# Mutations in a minibinder directed against an acetyltransferase

The target is an acetyltransferase, or possibly a single domain of one, with the sequence: MIINNIKKKLYLHRCKRVAKQCGDNLKVNGESYVTPNTILGNNVNFNGMKIQGFGNVVIGDNFHSGIDCMIITSIHNYDNGNAIPYDDTVISKDVIIEDNVWLGNRVIILPGVKISEGAIIQAGSVVVNDIEKCAIVGGHPAKTFKYRDIEHYEKLKKEKKFH

The starting minibinder has the sequence: MKLTQEQRALLQLALFNVGDTFDDGDPEAYAMYDAAEEIEKLGARATEEDADAIFSVAFEALKNSEAYDTLKSEFNRVMGR

Folding the sequences together gives this model.
Amino acid sequence: MIINNIKKKLYLHRCKRVAKQCGDNLKVNGESYVTPNTILGNNVNFNGMKIQGFGNVVIGDNFHSGIDCMIITSIHNYDNGNAIPYDDTVISKDVIIEDNVWLGNRVIILPGVKISEGAIIQAGSVVVNDIEKCAIVGGHPAKTFKYRDIEHYEKLKKEKKFH
Amino acid sequence: MKLTQEQRALLQLALFNVGDTFDDGDPEAYAMYDAAEEIEKLGARATEEDADAIFSVAFEALKNSEAYDTLKSEFNRVMGR
């Protein structure tokens, strides 16, 4: 449908117009929002990503997200301010996502998290801590329960077999 | 007069088709894409007057480009002029 093709073009334009830097071959298949503090590598794919807050977000190459994903970089000052439930101040922390990471649907990433290359985050997870290389994590809070086959991953990476 | 959904879609398609003829990052391309975004923001409320205003900006961005006539022809066709 012409309307669906136009929507995807608008989704892409919105992200490119706002991002601080964007590599080649960005694809945005579902409505997504980035910030002026967002740096995207090459071959980044969003099926529905909402990036929020004032922290820096760095996403490496070959990143894929499912639908309804969220990256949060700021939180209200709830314990060191002068109002309840929080005051006018915010605490911002960076999020760093290395190459070849895949987020399942409805993944939430909290401020200050680093996700190492090759990690897989299962659908519905809330990532509160750093994630190791090639770890497969799930839950709230997300915990590692498996690893990629490292030898296979390194072989495909060496051969540049990226989707 | 309000635009139909089909008119809004065809105007946006014309803008994207023209924008895509320029190099990535060219100001003419961004002007086309921005115009398509303005139509999207208005949605079902968009009027013929809104389209005239939005395309006036788009035409100014193309004033030194051969793409001007292409966009104008499509605009007139969709608007029934």

All structures and binding effects described here come from computation, not experiment.

(1) F to Y at position 16 of the starting design, the initial template: a much worse binder, by prediction. F16 lies in the binder's first helix, against target K9 and L10, whereas the variant has no reliable docked structure. Tyrosine adds only a hydroxyl, so the site may lack either room for it or a polar partner. The template is unchanged.

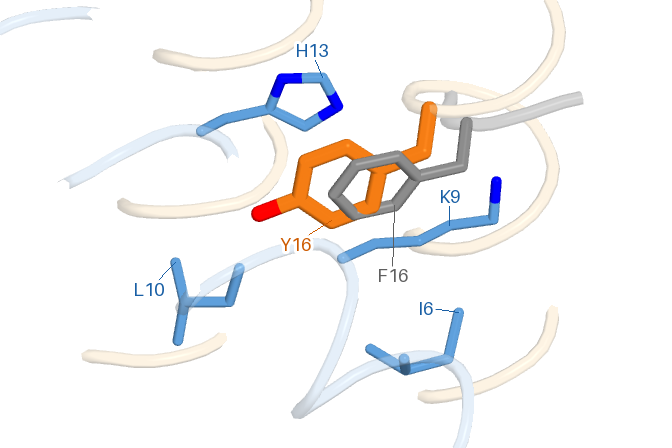
F to Y at position 16 near target I6, K9, L10 and H13, with the old side chain in gray, the new one in orange and target residues in blue. Each close-up shows one of several predicted models, with close polar atoms joined by dashes; the text counts only contacts that most of the models share.

(2) Introducing E to I at position 40 sharply lowers the binder's predicted affinity for the target. From the second helix, E40 forms a salt bridge with target K7 and rests against L10. With isoleucine, the complex cannot be modelled with confidence. A hydrocarbon side chain might suit the leucine, but it offers the lysine no countercharge, which probably matters more. E40 stays.

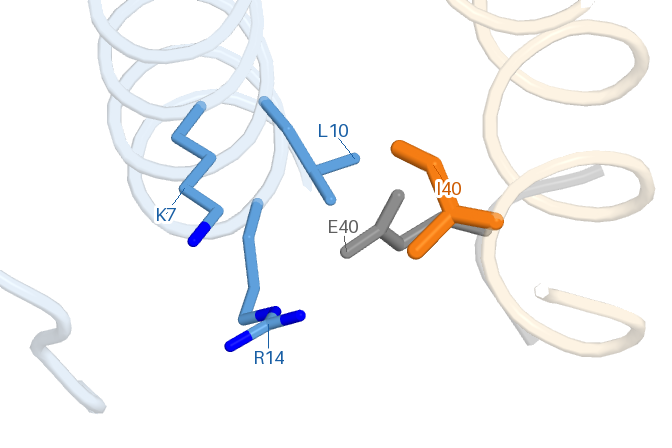
E to I at position 40, with target K7, L10 and R14.

(3) Applied to the template, E to I at position 37 is predicted to disfavor binding. E37, one helical turn before E40, lies against target L10 and R14 and pairs with the arginine's charge. No dependable binding arrangement emerges for the variant. Glutamate seems to serve twice here, its methylenes covering a nonpolar surface while its tip reaches a cation, and isoleucine cannot fill the second role. The mutation is dropped.

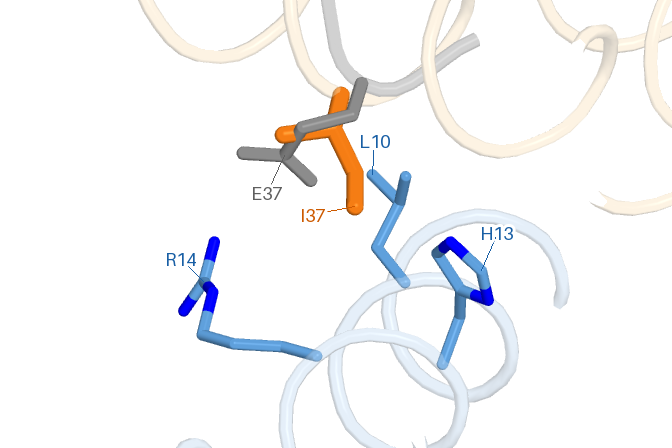
E to I at position 37, with target L10, H13 and R14.

(4) Q to I at position 5 with Y to Q at position 33: a far weaker predicted binder. In the template, Q5 of the first helix contacts target I3, and Y33 of the second lies against target H13. The variant's placement on the target is uncertain. Loss of the aromatic ring beside the histidine is a plausible cause, but the two effects cannot be separated. Neither mutation is kept.

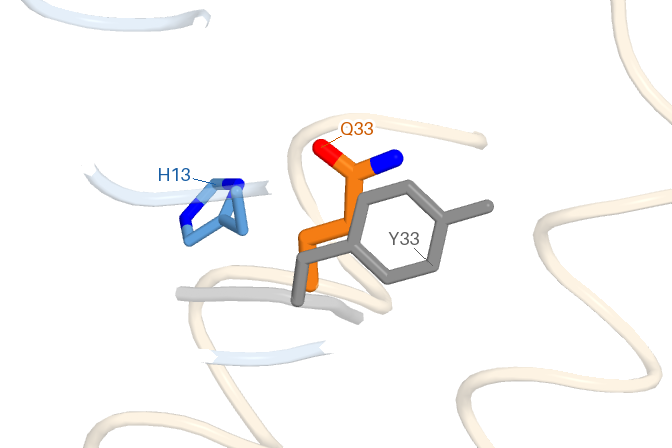
Y to Q at position 33, with target H13.

(5) Introducing V to I at position 57 leaves the computed affinity about where it was. This position in the third helix has no persistent contact with the target as either residue. An extra methylene away from the interface appears to matter little, and the template retains valine.

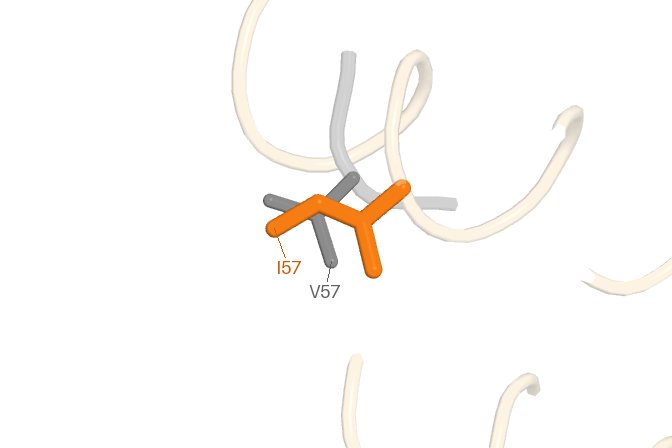
V to I at position 57, with no target residue near enough to draw.

(6) Applied together to the template, F to L at position 16 and Y to D at position 30 favor binding in the model. L16 contacts target I6 and K9, where phenylalanine contacted K9 and L10. In the second helix, Y30 simply rested on target H13, whereas D30 hydrogen-bonds to it and lies against target R17, forming a salt bridge. Elsewhere in the binder, Y33 gains contact with target K9, E40 settles against K7, and D34 loses its hydrogen bond to H13. A compact aliphatic residue plausibly fits the nonpolar patch, and a carboxylate suits the histidine and arginine, but neither mutation can be credited alone. This variant becomes the template.

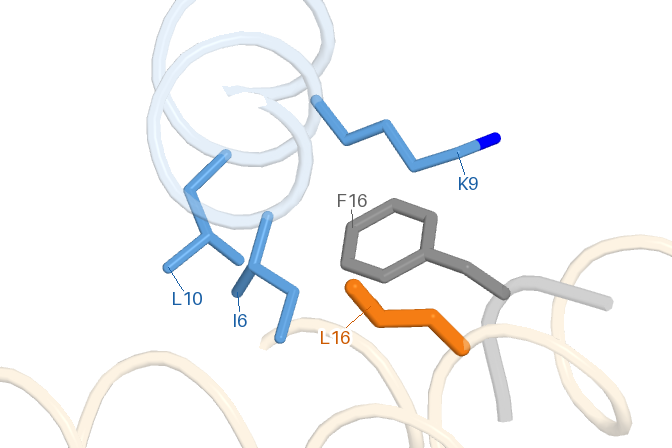
F to L at position 16, with target I6, K9 and L10.

(7) E to A at position 60 with F to K at position 75: a better binder, according to the prediction. These positions, in the third and fourth helices respectively, make no lasting contact with the target before or after mutation. The contacts therefore do not explain the gain, although an effect on the binder's own fold is conceivable. Both mutations enter the template.

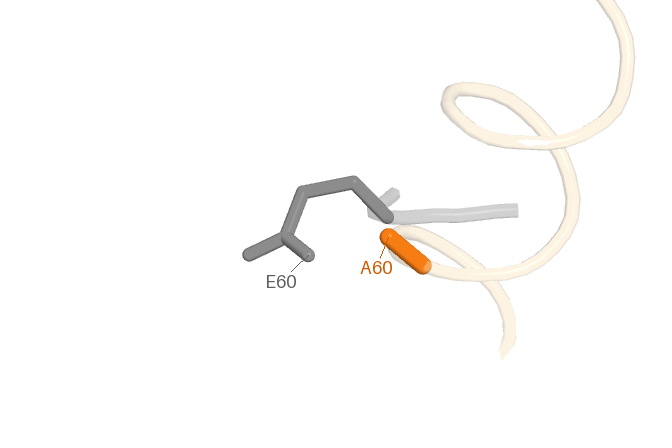
E to A at position 60, with no target residue within drawing range.

(8) Introducing A to S at position 9 and Y to D at position 33 greatly reduces the expected affinity. Binder A9, in the first helix, only grazes target I3 and I6, while Y33 now lies against both K9 and H13 of the target. The variant yields no trustworthy complex. Serine brings a hydroxyl toward nonpolar residues, and aspartate removes a broad ring, so either could be responsible. Both are discarded.

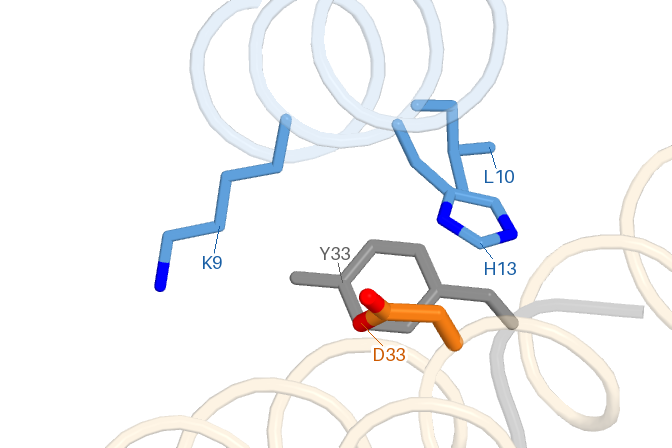
Y to D at position 33, with target K9, L10 and H13.

(9) Applied to the template, A to G at position 9 and D to S at position 24 are computed to disfavor binding. G9 keeps a faint contact with target I6 but loses the one alanine had with I3. In the loop after the first helix, D24 forms a salt bridge with target K16, which S24 only brushes. The lost charge pair may account for the decline, as may glycine's missing methyl group and poor helix propensity. The template stands.

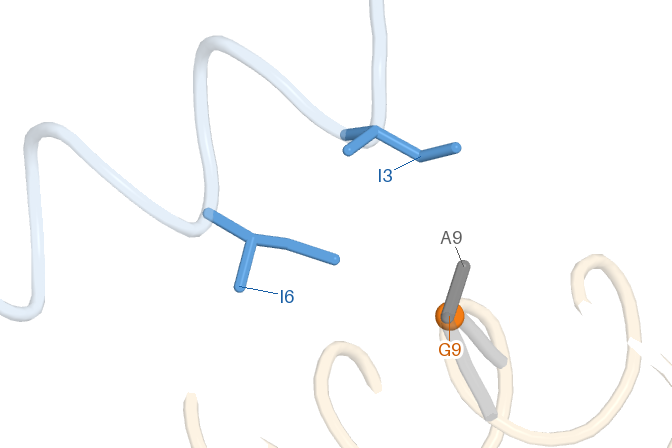
A to G at position 9, with target I3 and I6.

(10) E to D at position 37: a much poorer binder in the prediction. D37 still forms a salt bridge with target R14 and lies against it, but no longer reaches L10. Binder D30 loses its hydrogen bond to target H13 while D34 regains one, and Y33 parts from target K9. Charge alone thus seems insufficient. Together with the isoleucine variant, this suggests that the position needs both the acid and the length of glutamate, which is retained.

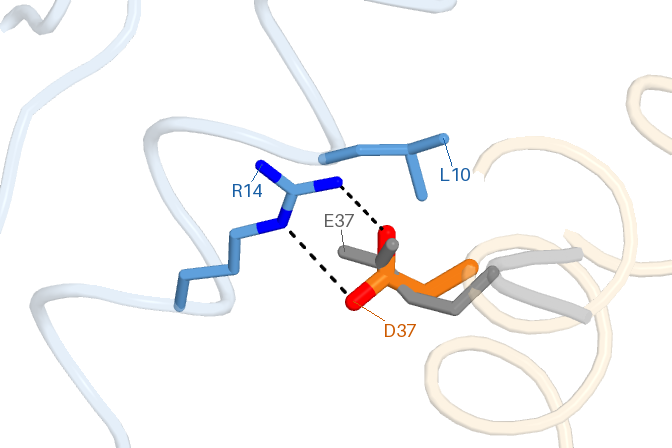
E to D at position 37, with target L10 and R14.

(11) Introducing A to L at position 29 raises the binder's modelled affinity. A29, in the second helix, has no regular contact with the target, whereas leucine extends just far enough to touch target H13. It may add a little nonpolar cover to a histidine already engaged by binder D30 and Y33, though so light a contact is a tentative explanation. L29 joins the template.

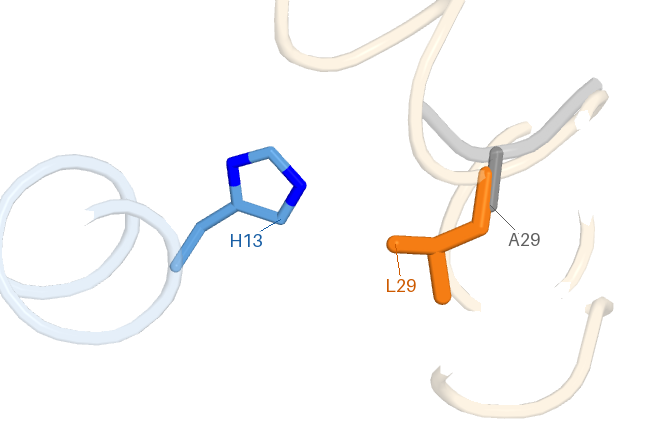
A to L at position 29, with target H13.

(12) Applied to the template, A to Y at position 36 strongly disfavors predicted binding. A36 sits in the second helix, in marginal contact with target L10, and with tyrosine there the binder finds no well-defined position on the target. The light contact of alanine probably marks a gap too narrow for an aromatic ring. Alanine remains.

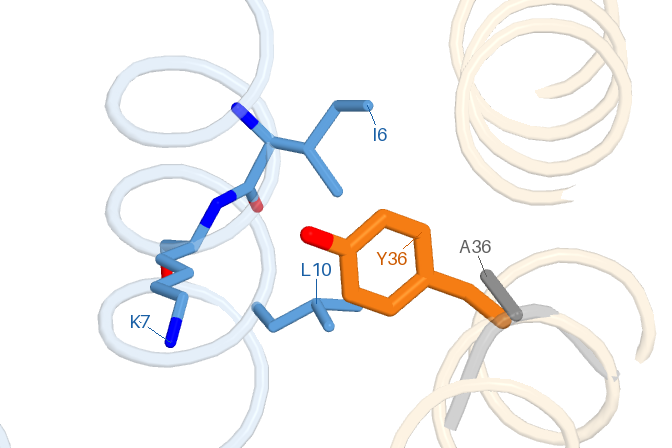
A to Y at position 36, overlaid on the template's pose, with target I6, K7 and L10.

(13) D to E at position 30: essentially no change in predicted binding. Both acids hydrogen-bond to target H13. In the current template D30 rests against target R17, while E30 forms a salt bridge with it. Unlike position 37, this site appears to accept a carboxylate at either length. With no clear gain, the template keeps D30.

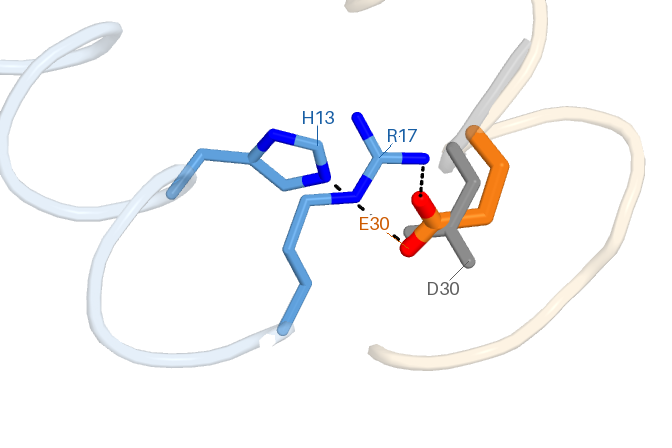
D to E at position 30, with target H13 and R17.

(14) Introducing E to Q at position 40 causes a large fall in computed affinity. Q40 preserves the contact with target L10 but loses the salt bridge to K7. Because glutamine is nearly the same size and shape as glutamate, the result points to the negative charge as the requirement, in agreement with the isoleucine variant at this position. The mutation is not adopted.

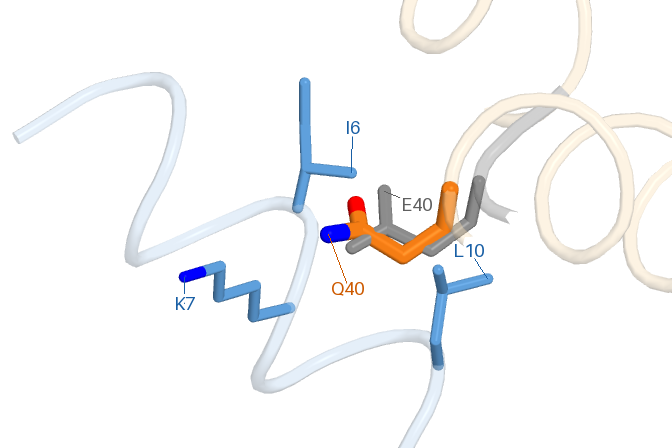
E to Q at position 40, with target I6, K7 and L10.

(15) Applied to the template, R to E at position 45 is predicted to be roughly neutral for binding. The residue lies in the loop after the second helix, and neither side chain engages the target consistently. Although the target's binding face is rich in cations, added negative charge seems to bring little without a partner in reach. R45 is left in place.

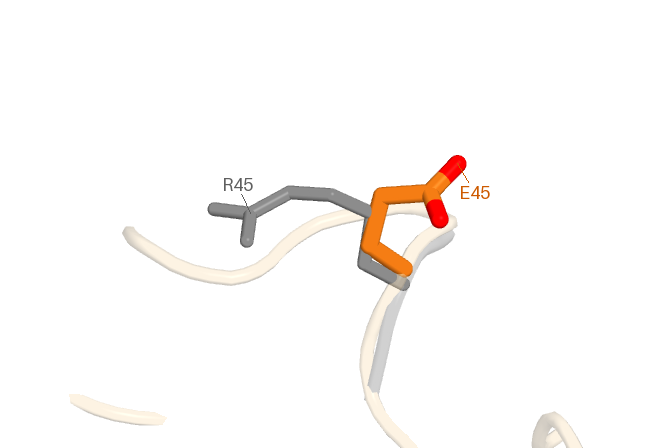
R to E at position 45, with no target residue close enough to show.

(16) Y to D at position 33: a far worse binder, as modelled. Y33 spans target K9 and H13, and the aspartate variant has no convincing bound structure. This mutation accompanied another in variant 8, but here it suffices for a large loss by itself. Glutamine at this position also belonged to a much weaker predicted binder, so the broad ring probably provides packing that smaller polar residues cannot, even an acid near a lysine. Y33 is kept.

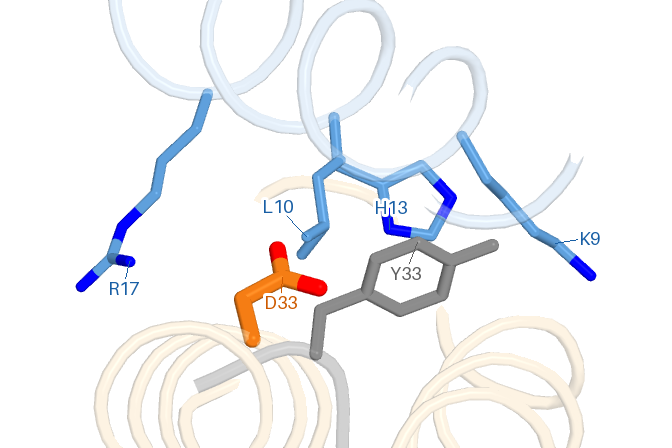
Y to D at position 33, with target K9, L10, H13 and R17.

The best design overall is variant 11, which carries L16, L29, D30, A60 and K75. It has a confidently modelled interface and is predicted to bind far better than the starting design. Its sequence is: MKLTQEQRALLQLALLNVGDTFDDGDPELDAMYDAAEEIEKLGARATEEDADAIFSVAFAALKNSEAYDTLKSEKNRVMGR

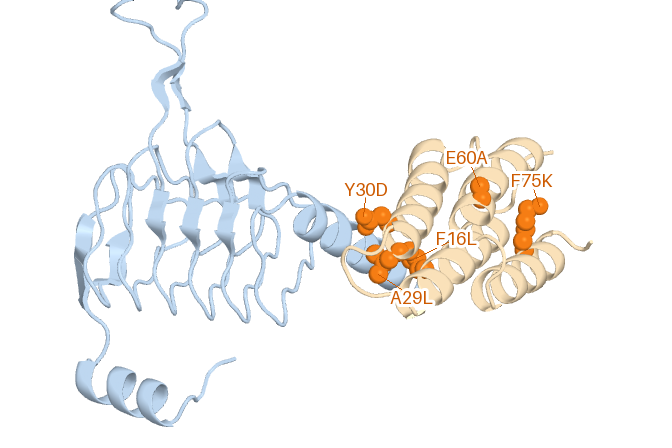
The final complex, with the target in pale blue, the binder in pale orange and side chains that differ from the start as orange spheres.

The predictions favor a binder whose first two helices cover the target's helical patch of I3, I6 and L10 while placing acids at the surrounding basic residues. The clearest preferences are in the binder's second helix: an aromatic ring at 33 against target K9 and H13, a full-length glutamate at 37 bridging L10 and R14, and a negative charge at 40 for K7. Position 30 takes either acid beside target H13 and R17, and leucine is favored at 29. Leucine at 16 is supported only jointly with D30, and A60 and K75 only as an unexplained pair. Binder Q5 and Q12 pack against target I3 and I6, and binder D20, D24 and D34 pair with target K9, K16 and R17, although none of these five is mutated alone.

The same predictions argue against tyrosine at 16 or 36, a small polar residue at 33, shortening the side chain at 37, and removing the charge at 37 or 40. More tentatively, since the evidence comes from paired mutations, they favor leaving binder A9 and D24 as they are.